Interviewer: What chemical problem does this site pose?

Designer: The target, a DjlA N-terminal domain-containing co-chaperone protein from Sandaracinus amylolyticus, presents helices and a loop where aromatic rings lie among acidic and basic side chains. A binder has to cover the rings while accommodating the charges. All structures and binding effects here are computed, not observed.

Interviewer: The target sequence is: MDFTQLNPQERLALAALVRTMLRLDRSYSSEESERLHAIAEELGDPEAFWEAIERAAQSVTNERELEAVTRGVTRPESRELMLDVLESVAAAEVESSAELKMLADLRALWNMPAPA

The starting 86-residue minibinder, our first template, is: SDISVEEVNVDPAGAEYVVLINVPKKKADEIARVLKERGYSFLKIPEPGSKRVLFTVYTDEESARILFDLMKREFGVFAVIEFLRR

Each round alters the template, the best binder so far. How should R85→N rank against it?

Designer: Level, by prediction. Binder loop residue R85 has no stable contact, and asparagine only grazes target R26. The template stays.

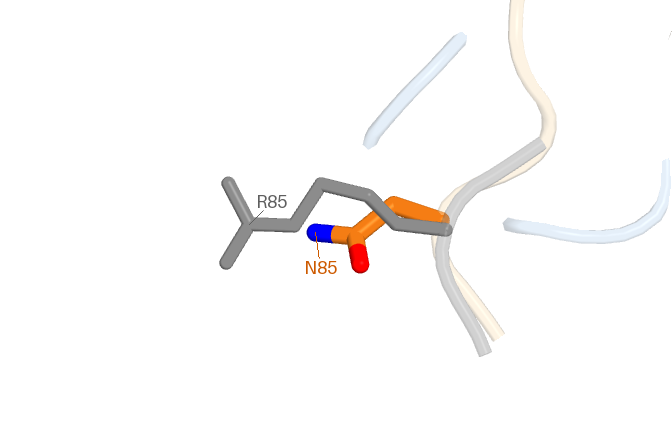
R85→N, with no target residue near enough to draw; close-ups show old side chains in gray, new ones in orange and target residues in blue. Only one of the repeated predictions is pictured each time, with dashes for its possible hydrogen bonds; some don't hold up in repeat predictions, and the text doesn't count them.

Interviewer: Would F83→P make binding worse or better?

Designer: Worse, as modelled. In the binder's fifth strand, proline presses against target R23, which phenylalanine only brushes. Binder R52 gains target E47, while binder V80 loses target I53. These shifts don't clearly explain the decline.

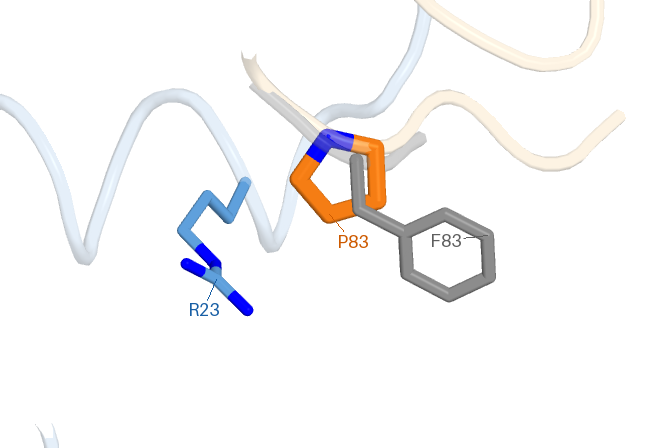
F83→P beside target R23.

Interviewer: Is L54→H a gain-of-affinity substitution?

Designer: No, predicted affinity is about unchanged. This fourth-strand leucine lies against target S33, H37 and W50. Histidine loses the serine but keeps both rings, which may be enough. Leucine stays.

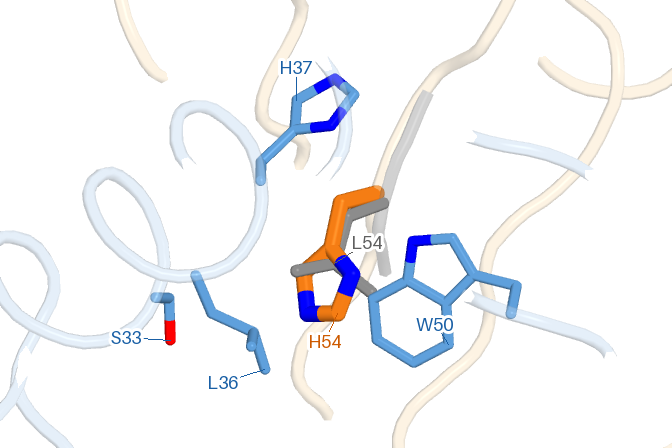
L54→H with target S33, L36, H37 and W50.

Interviewer: Where should F78→M rank?

Designer: Above the template in predicted binding, so it is carried forward. The loop phenylalanine touches target E54 and Q58, and methionine only E54. A flexible chain may fit this polar surface more easily, though the contacts alone don't explain the gain.

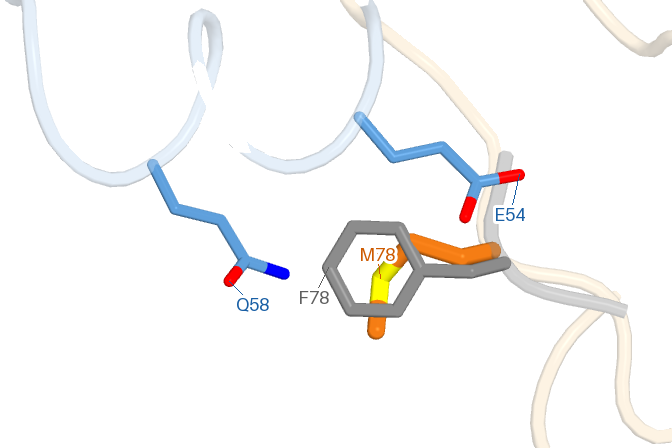
F78→M with target E54 and Q58.

Interviewer: Would S50→A hurt or help?

Designer: It is predicted to hurt greatly. The loop serine hydrogen-bonds to target E41, which alanine cannot do. Binder R52 also loses its backbone bond to target H37, and binder E47 sits near E41, acid against acid. The hydroxyl probably anchors this loop.

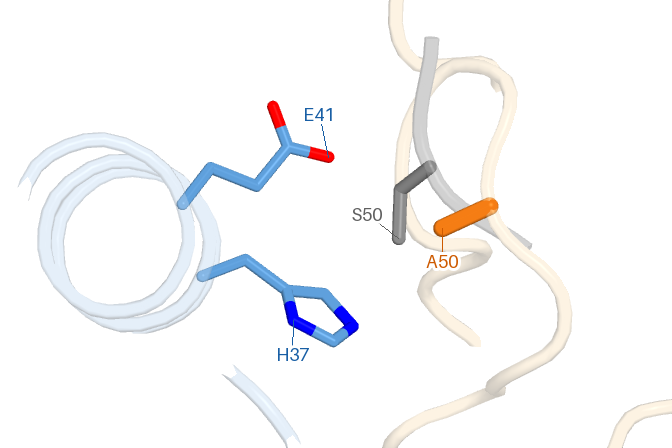
S50→A with target H37 and E41.

Interviewer: Does I45→V gain affinity?

Designer: No, computed affinity falls. In the third strand, valine keeps isoleucine's contacts with target S33, E34 and H37, including the backbone bond to H37. But binder S50 loses target E41, and binder E47 nears that acid. The shorter side chain may seat the adjoining loop differently.

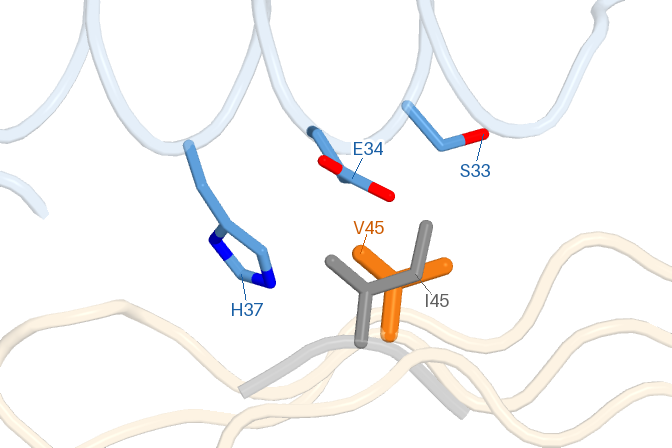
I45→V with target S33, E34 and H37.

Interviewer: How should P46→F + S50→N + E82→D rank?

Designer: Below the template, by prediction. Third-strand position 46 still only skims target H37. N50 hydrogen-bonds to target H37 and E41, and fifth-strand D82 keeps the salt bridges to target R19 and R23 while adding a bond to Y28. However, binder I45 and E47 lose interactions with target H37. No single substitution can be blamed.

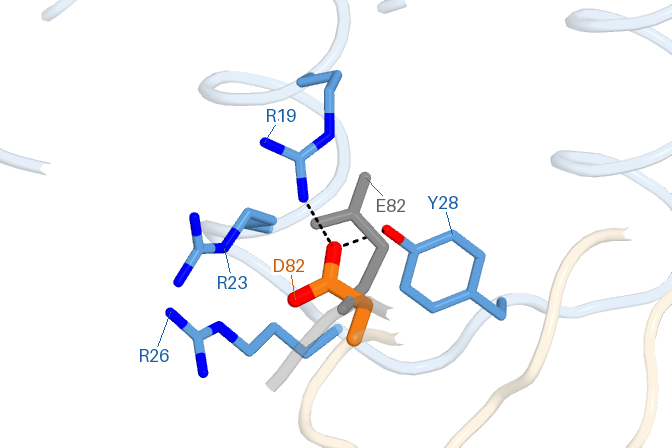
E82→D with target R19, R23, R26 and Y28.

Interviewer: Would S50→G be worse or better?

Designer: Worse, in the prediction. Like alanine, glycine gives up the bond to target E41 and leaves binder E47 near that charge. Binder L54 gains a backbone bond to target H37 as R52 loses one, perhaps softening the loss.

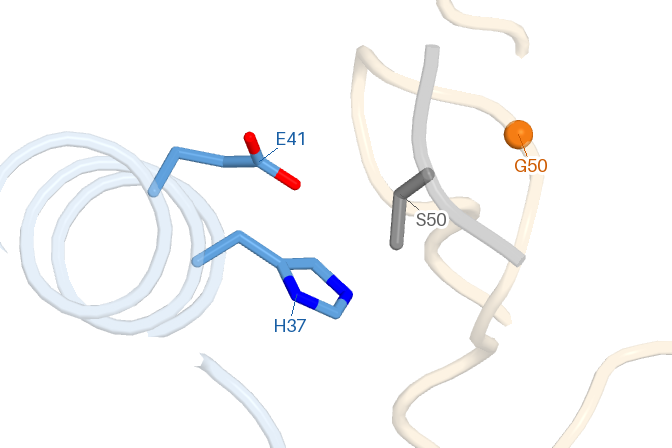
S50→G with target H37 and E41.

Interviewer: Does E47→S raise affinity?

Designer: No, modelled affinity holds about steady. The loop glutamate rests on target H37 and A38. Serine gives up A38 and hydrogen-bonds to target E41, apparently an even trade. It isn't adopted.

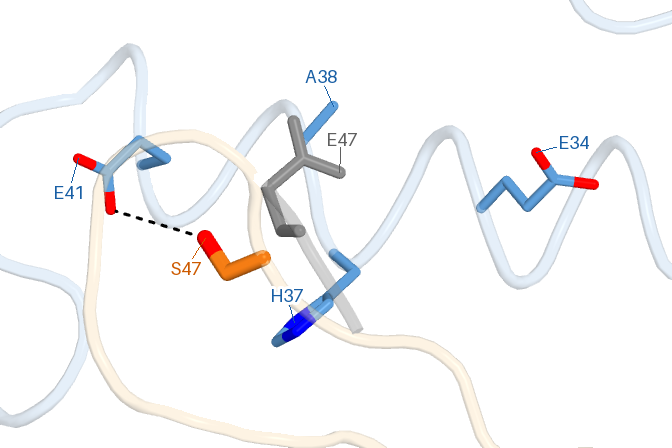
E47→S with target E34, H37, A38 and E41.

Interviewer: Where should I81→Q rank?

Designer: Far below the template in predicted binding. The fifth-strand isoleucine hardly reaches target R19, whereas glutamine hydrogen-bonds to it. Binder F83 gains target L22 and R23, but binder E82 loses its salt bridges to R19 and R23. The neutral bond seems a poor replacement for charge pairing.

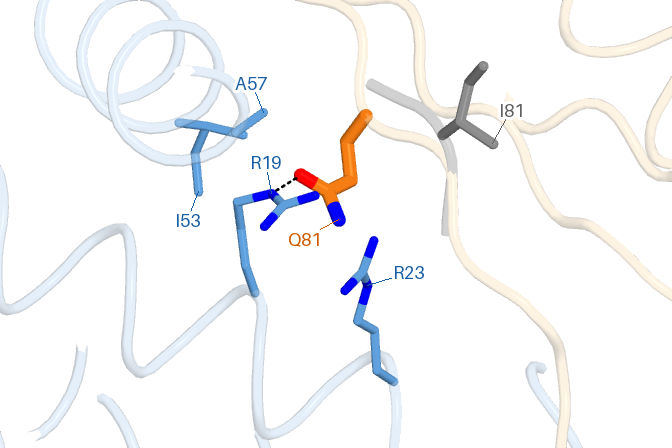
I81→Q with target R19, R23, I53 and A57, the old binder laid onto the new pose.

Interviewer: Would L20→Q weaken or strengthen binding?

Designer: The prediction is much weaker, with no reliable placement of the binder, so new contacts are unknown. This second-strand leucine lies against target Y28, and a polar amide plausibly covers that ring poorly.

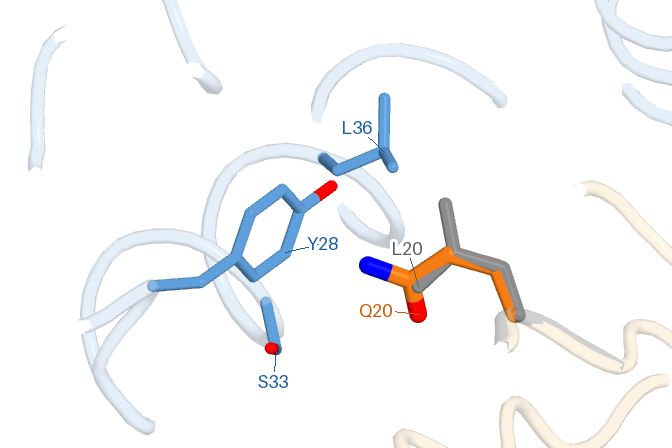
L20→Q with target Y28, S33 and L36, the variant laid onto the template's pose.

Interviewer: Is L54→I + T56→S + R85→L a gain in affinity?

Designer: No, predicted binding drops sharply, and the pose is uncertain. In the template's fourth strand, L54 covers target S33, H37 and W50, while T56 bonds to S33 and touches Y28. R85 only grazes target R26. Reshaping the strand's face may be responsible, but the effects can't be separated.

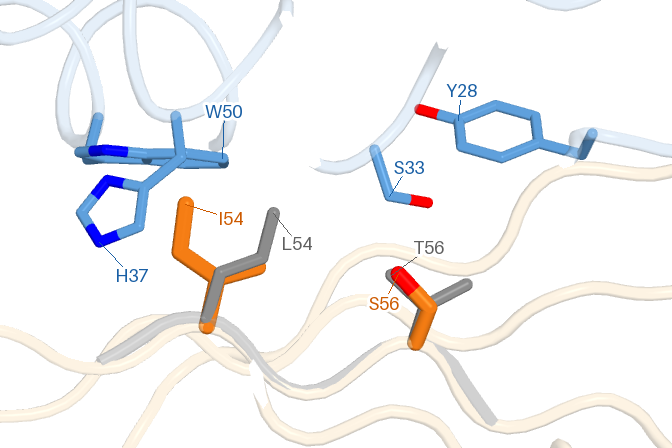
L54→I + T56→S with target Y28, S33, H37 and W50, the variant laid onto the template's pose.

Interviewer: How should S50→D rank?

Designer: Far below the template, as computed. Aspartate makes no lasting contact, and binder V5 and I45 lose target E34. Like alanine and glycine, it lacks a side-chain donor for target E41, and it probably repels that acid too.

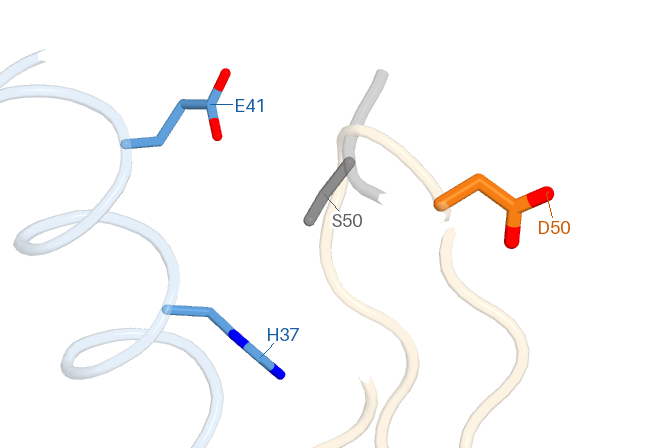
S50→D with target H37 and E41.

Interviewer: Would N22→S + I45→V + R52→M be worse or better?

Designer: Much worse by prediction, with no dependable pose. In the template, second-strand N22 touches target W50, while I45 and fourth-strand R52 make backbone bonds to target H37. I45→V is unfavorable alone, but the others' shares are unresolved.

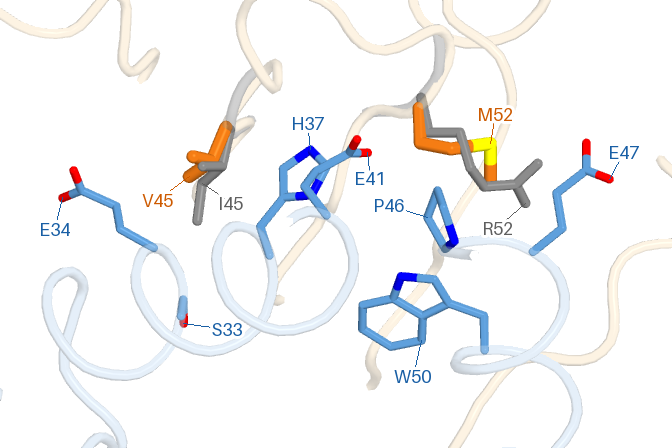
I45→V + R52→M with target S33, E34, H37, E41, P46, E47 and W50, the variant laid onto the template's pose.

Interviewer: Does E82→Q gain affinity?

Designer: No, expected affinity falls steeply. Glutamate forms salt bridges with target R19 and R23. Glutamine, similar in size but neutral, only touches and hydrogen-bonds to R19. That points to the charge as what matters.

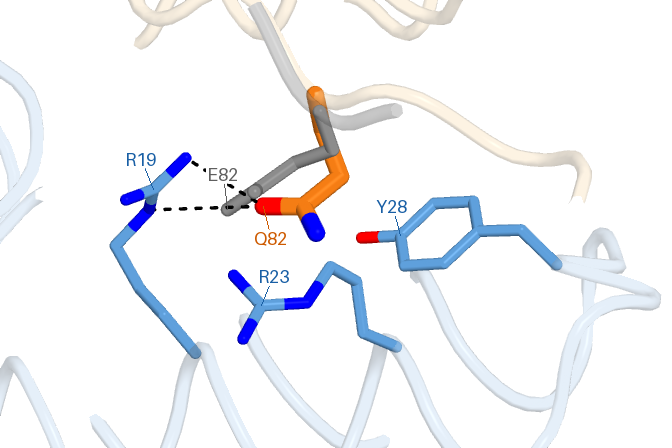
E82→Q with target R19, R23 and Y28.

Interviewer: Where should V18→A + P46→S + F83→P rank?

Designer: Above the template in predicted binding, and all three are carried forward. Second-strand A18 still touches target Y28, S46 still skims H37, and P83 settles against R23 and R26. Binder I3 gains target E34 and H37, and binder L20 gains W50, though I45 loses its backbone bond to H37. F83→P alone is unfavorable on the starting design, so context seems to matter, and no one substitution earns the credit.

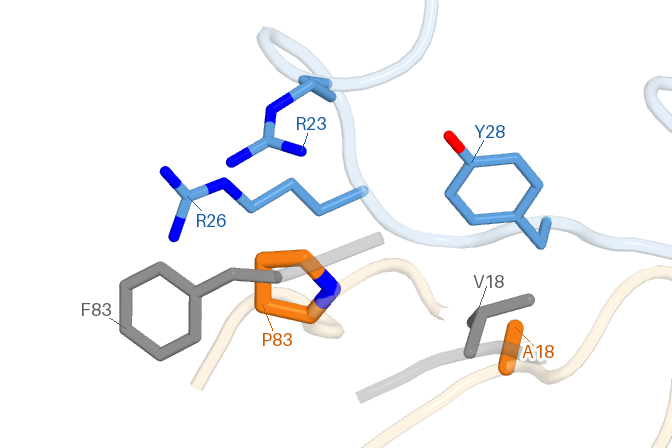
F83→P + V18→A with target R23, R26 and Y28.

Interviewer: Would N22→S hurt or help?

Designer: It helps in the prediction and joins the template. Serine touches target W50 as asparagine does, and binder L84 loses target S27. A smaller residue may sit more comfortably by the ring, but the contacts don't show why. Its earlier combination is thus a poor guide to its effect here.

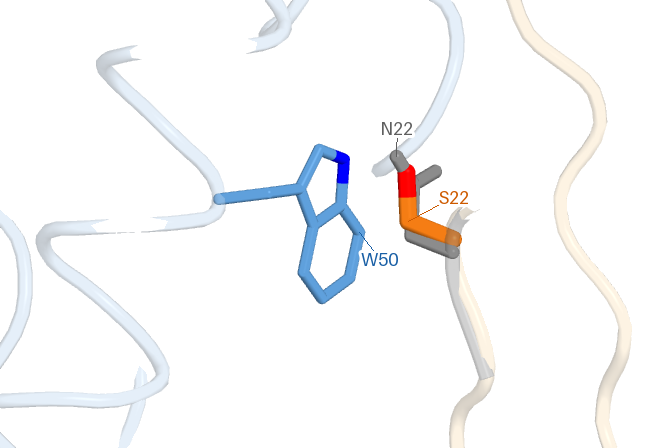
N22→S beside target W50.

Interviewer: Does E47→S + M78→I + R85→N improve affinity?

Designer: No, modelled affinity declines. S47 keeps the template's hydrogen bond to target H37 but no longer nestles against it. I78 still touches target E54, and N85 retains the backbone bond that R85 now makes with target R26. The serine and asparagine are each neutral on earlier templates, which casts suspicion on isoleucine without isolating it.

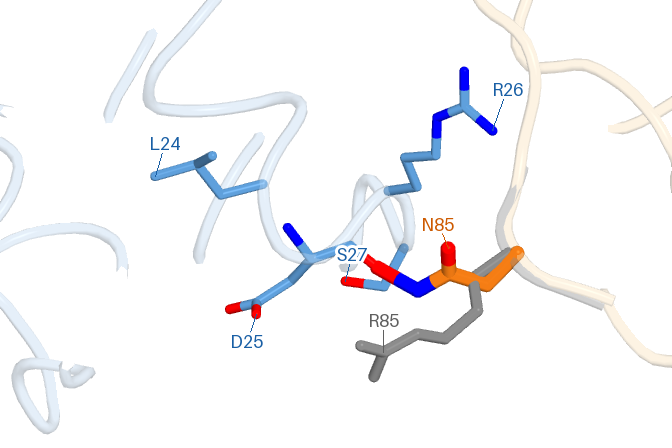
R85→N with target L24, D25, R26 and S27.

Interviewer: How should E82→D rank by itself?

Designer: Below the template, by prediction. Aspartate keeps the salt bridge to target R19 and adds a hydrogen bond to Y28, but loses the bridge to R23. Binder P83 also slips off R23. The shorter acid bridges both arginines in the earlier combination, so its reach may be marginal and depend on context.

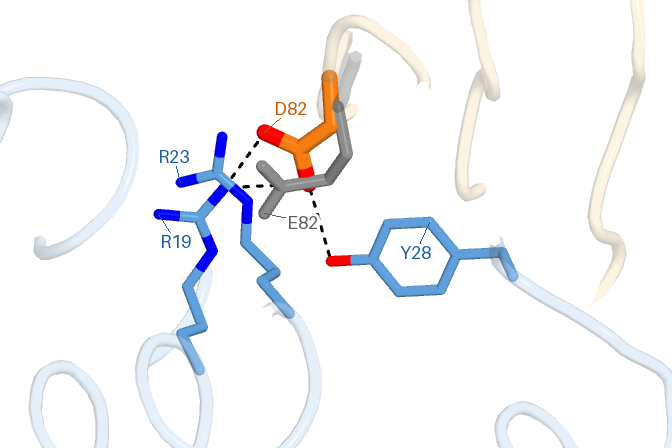
E82→D with target R19, R23 and Y28.

Interviewer: Which design is best overall?

Designer: The one carrying V18→A + N22→S + P46→S + F78→M + F83→P. Its predicted binding is far better than the start's, with a confidently modelled interface.

Its sequence is: SDISVEEVNVDPAGAEYAVLISVPKKKADEIARVLKERGYSFLKISEPGSKRVLFTVYTDEESARILFDLMKREFGVMAVIEPLRR

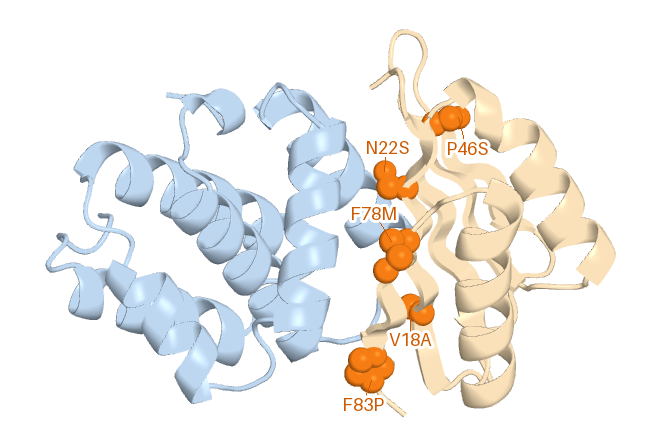
The final complex, with the target pale blue, the binder pale orange and side chains differing from the start as orange spheres.

Interviewer: What does this target want from a binder?

Designer: The predictions favor glutamate at binder position 82, charged and long enough to pair with target R19 and R23, and serine at 50, donating a hydrogen bond to target E41. They favor nonpolar cover from L20 on target Y28 and W50, and from I45 along target S33, E34 and H37. L54 meets target W50 and tolerates histidine, while T56 and Y58 bond to target S33 and the Y28 backbone, though neither is tested alone. Serine suits 22 and methionine suits 78. A18, S46 and P83 are supported only together.

The predictions argue against neutralizing or shortening 82, removing the donor at 50, trimming 45 to valine, and putting glutamine at 20 or 81. A new hydrogen bond is not favored when it comes at the cost of the salt bridges.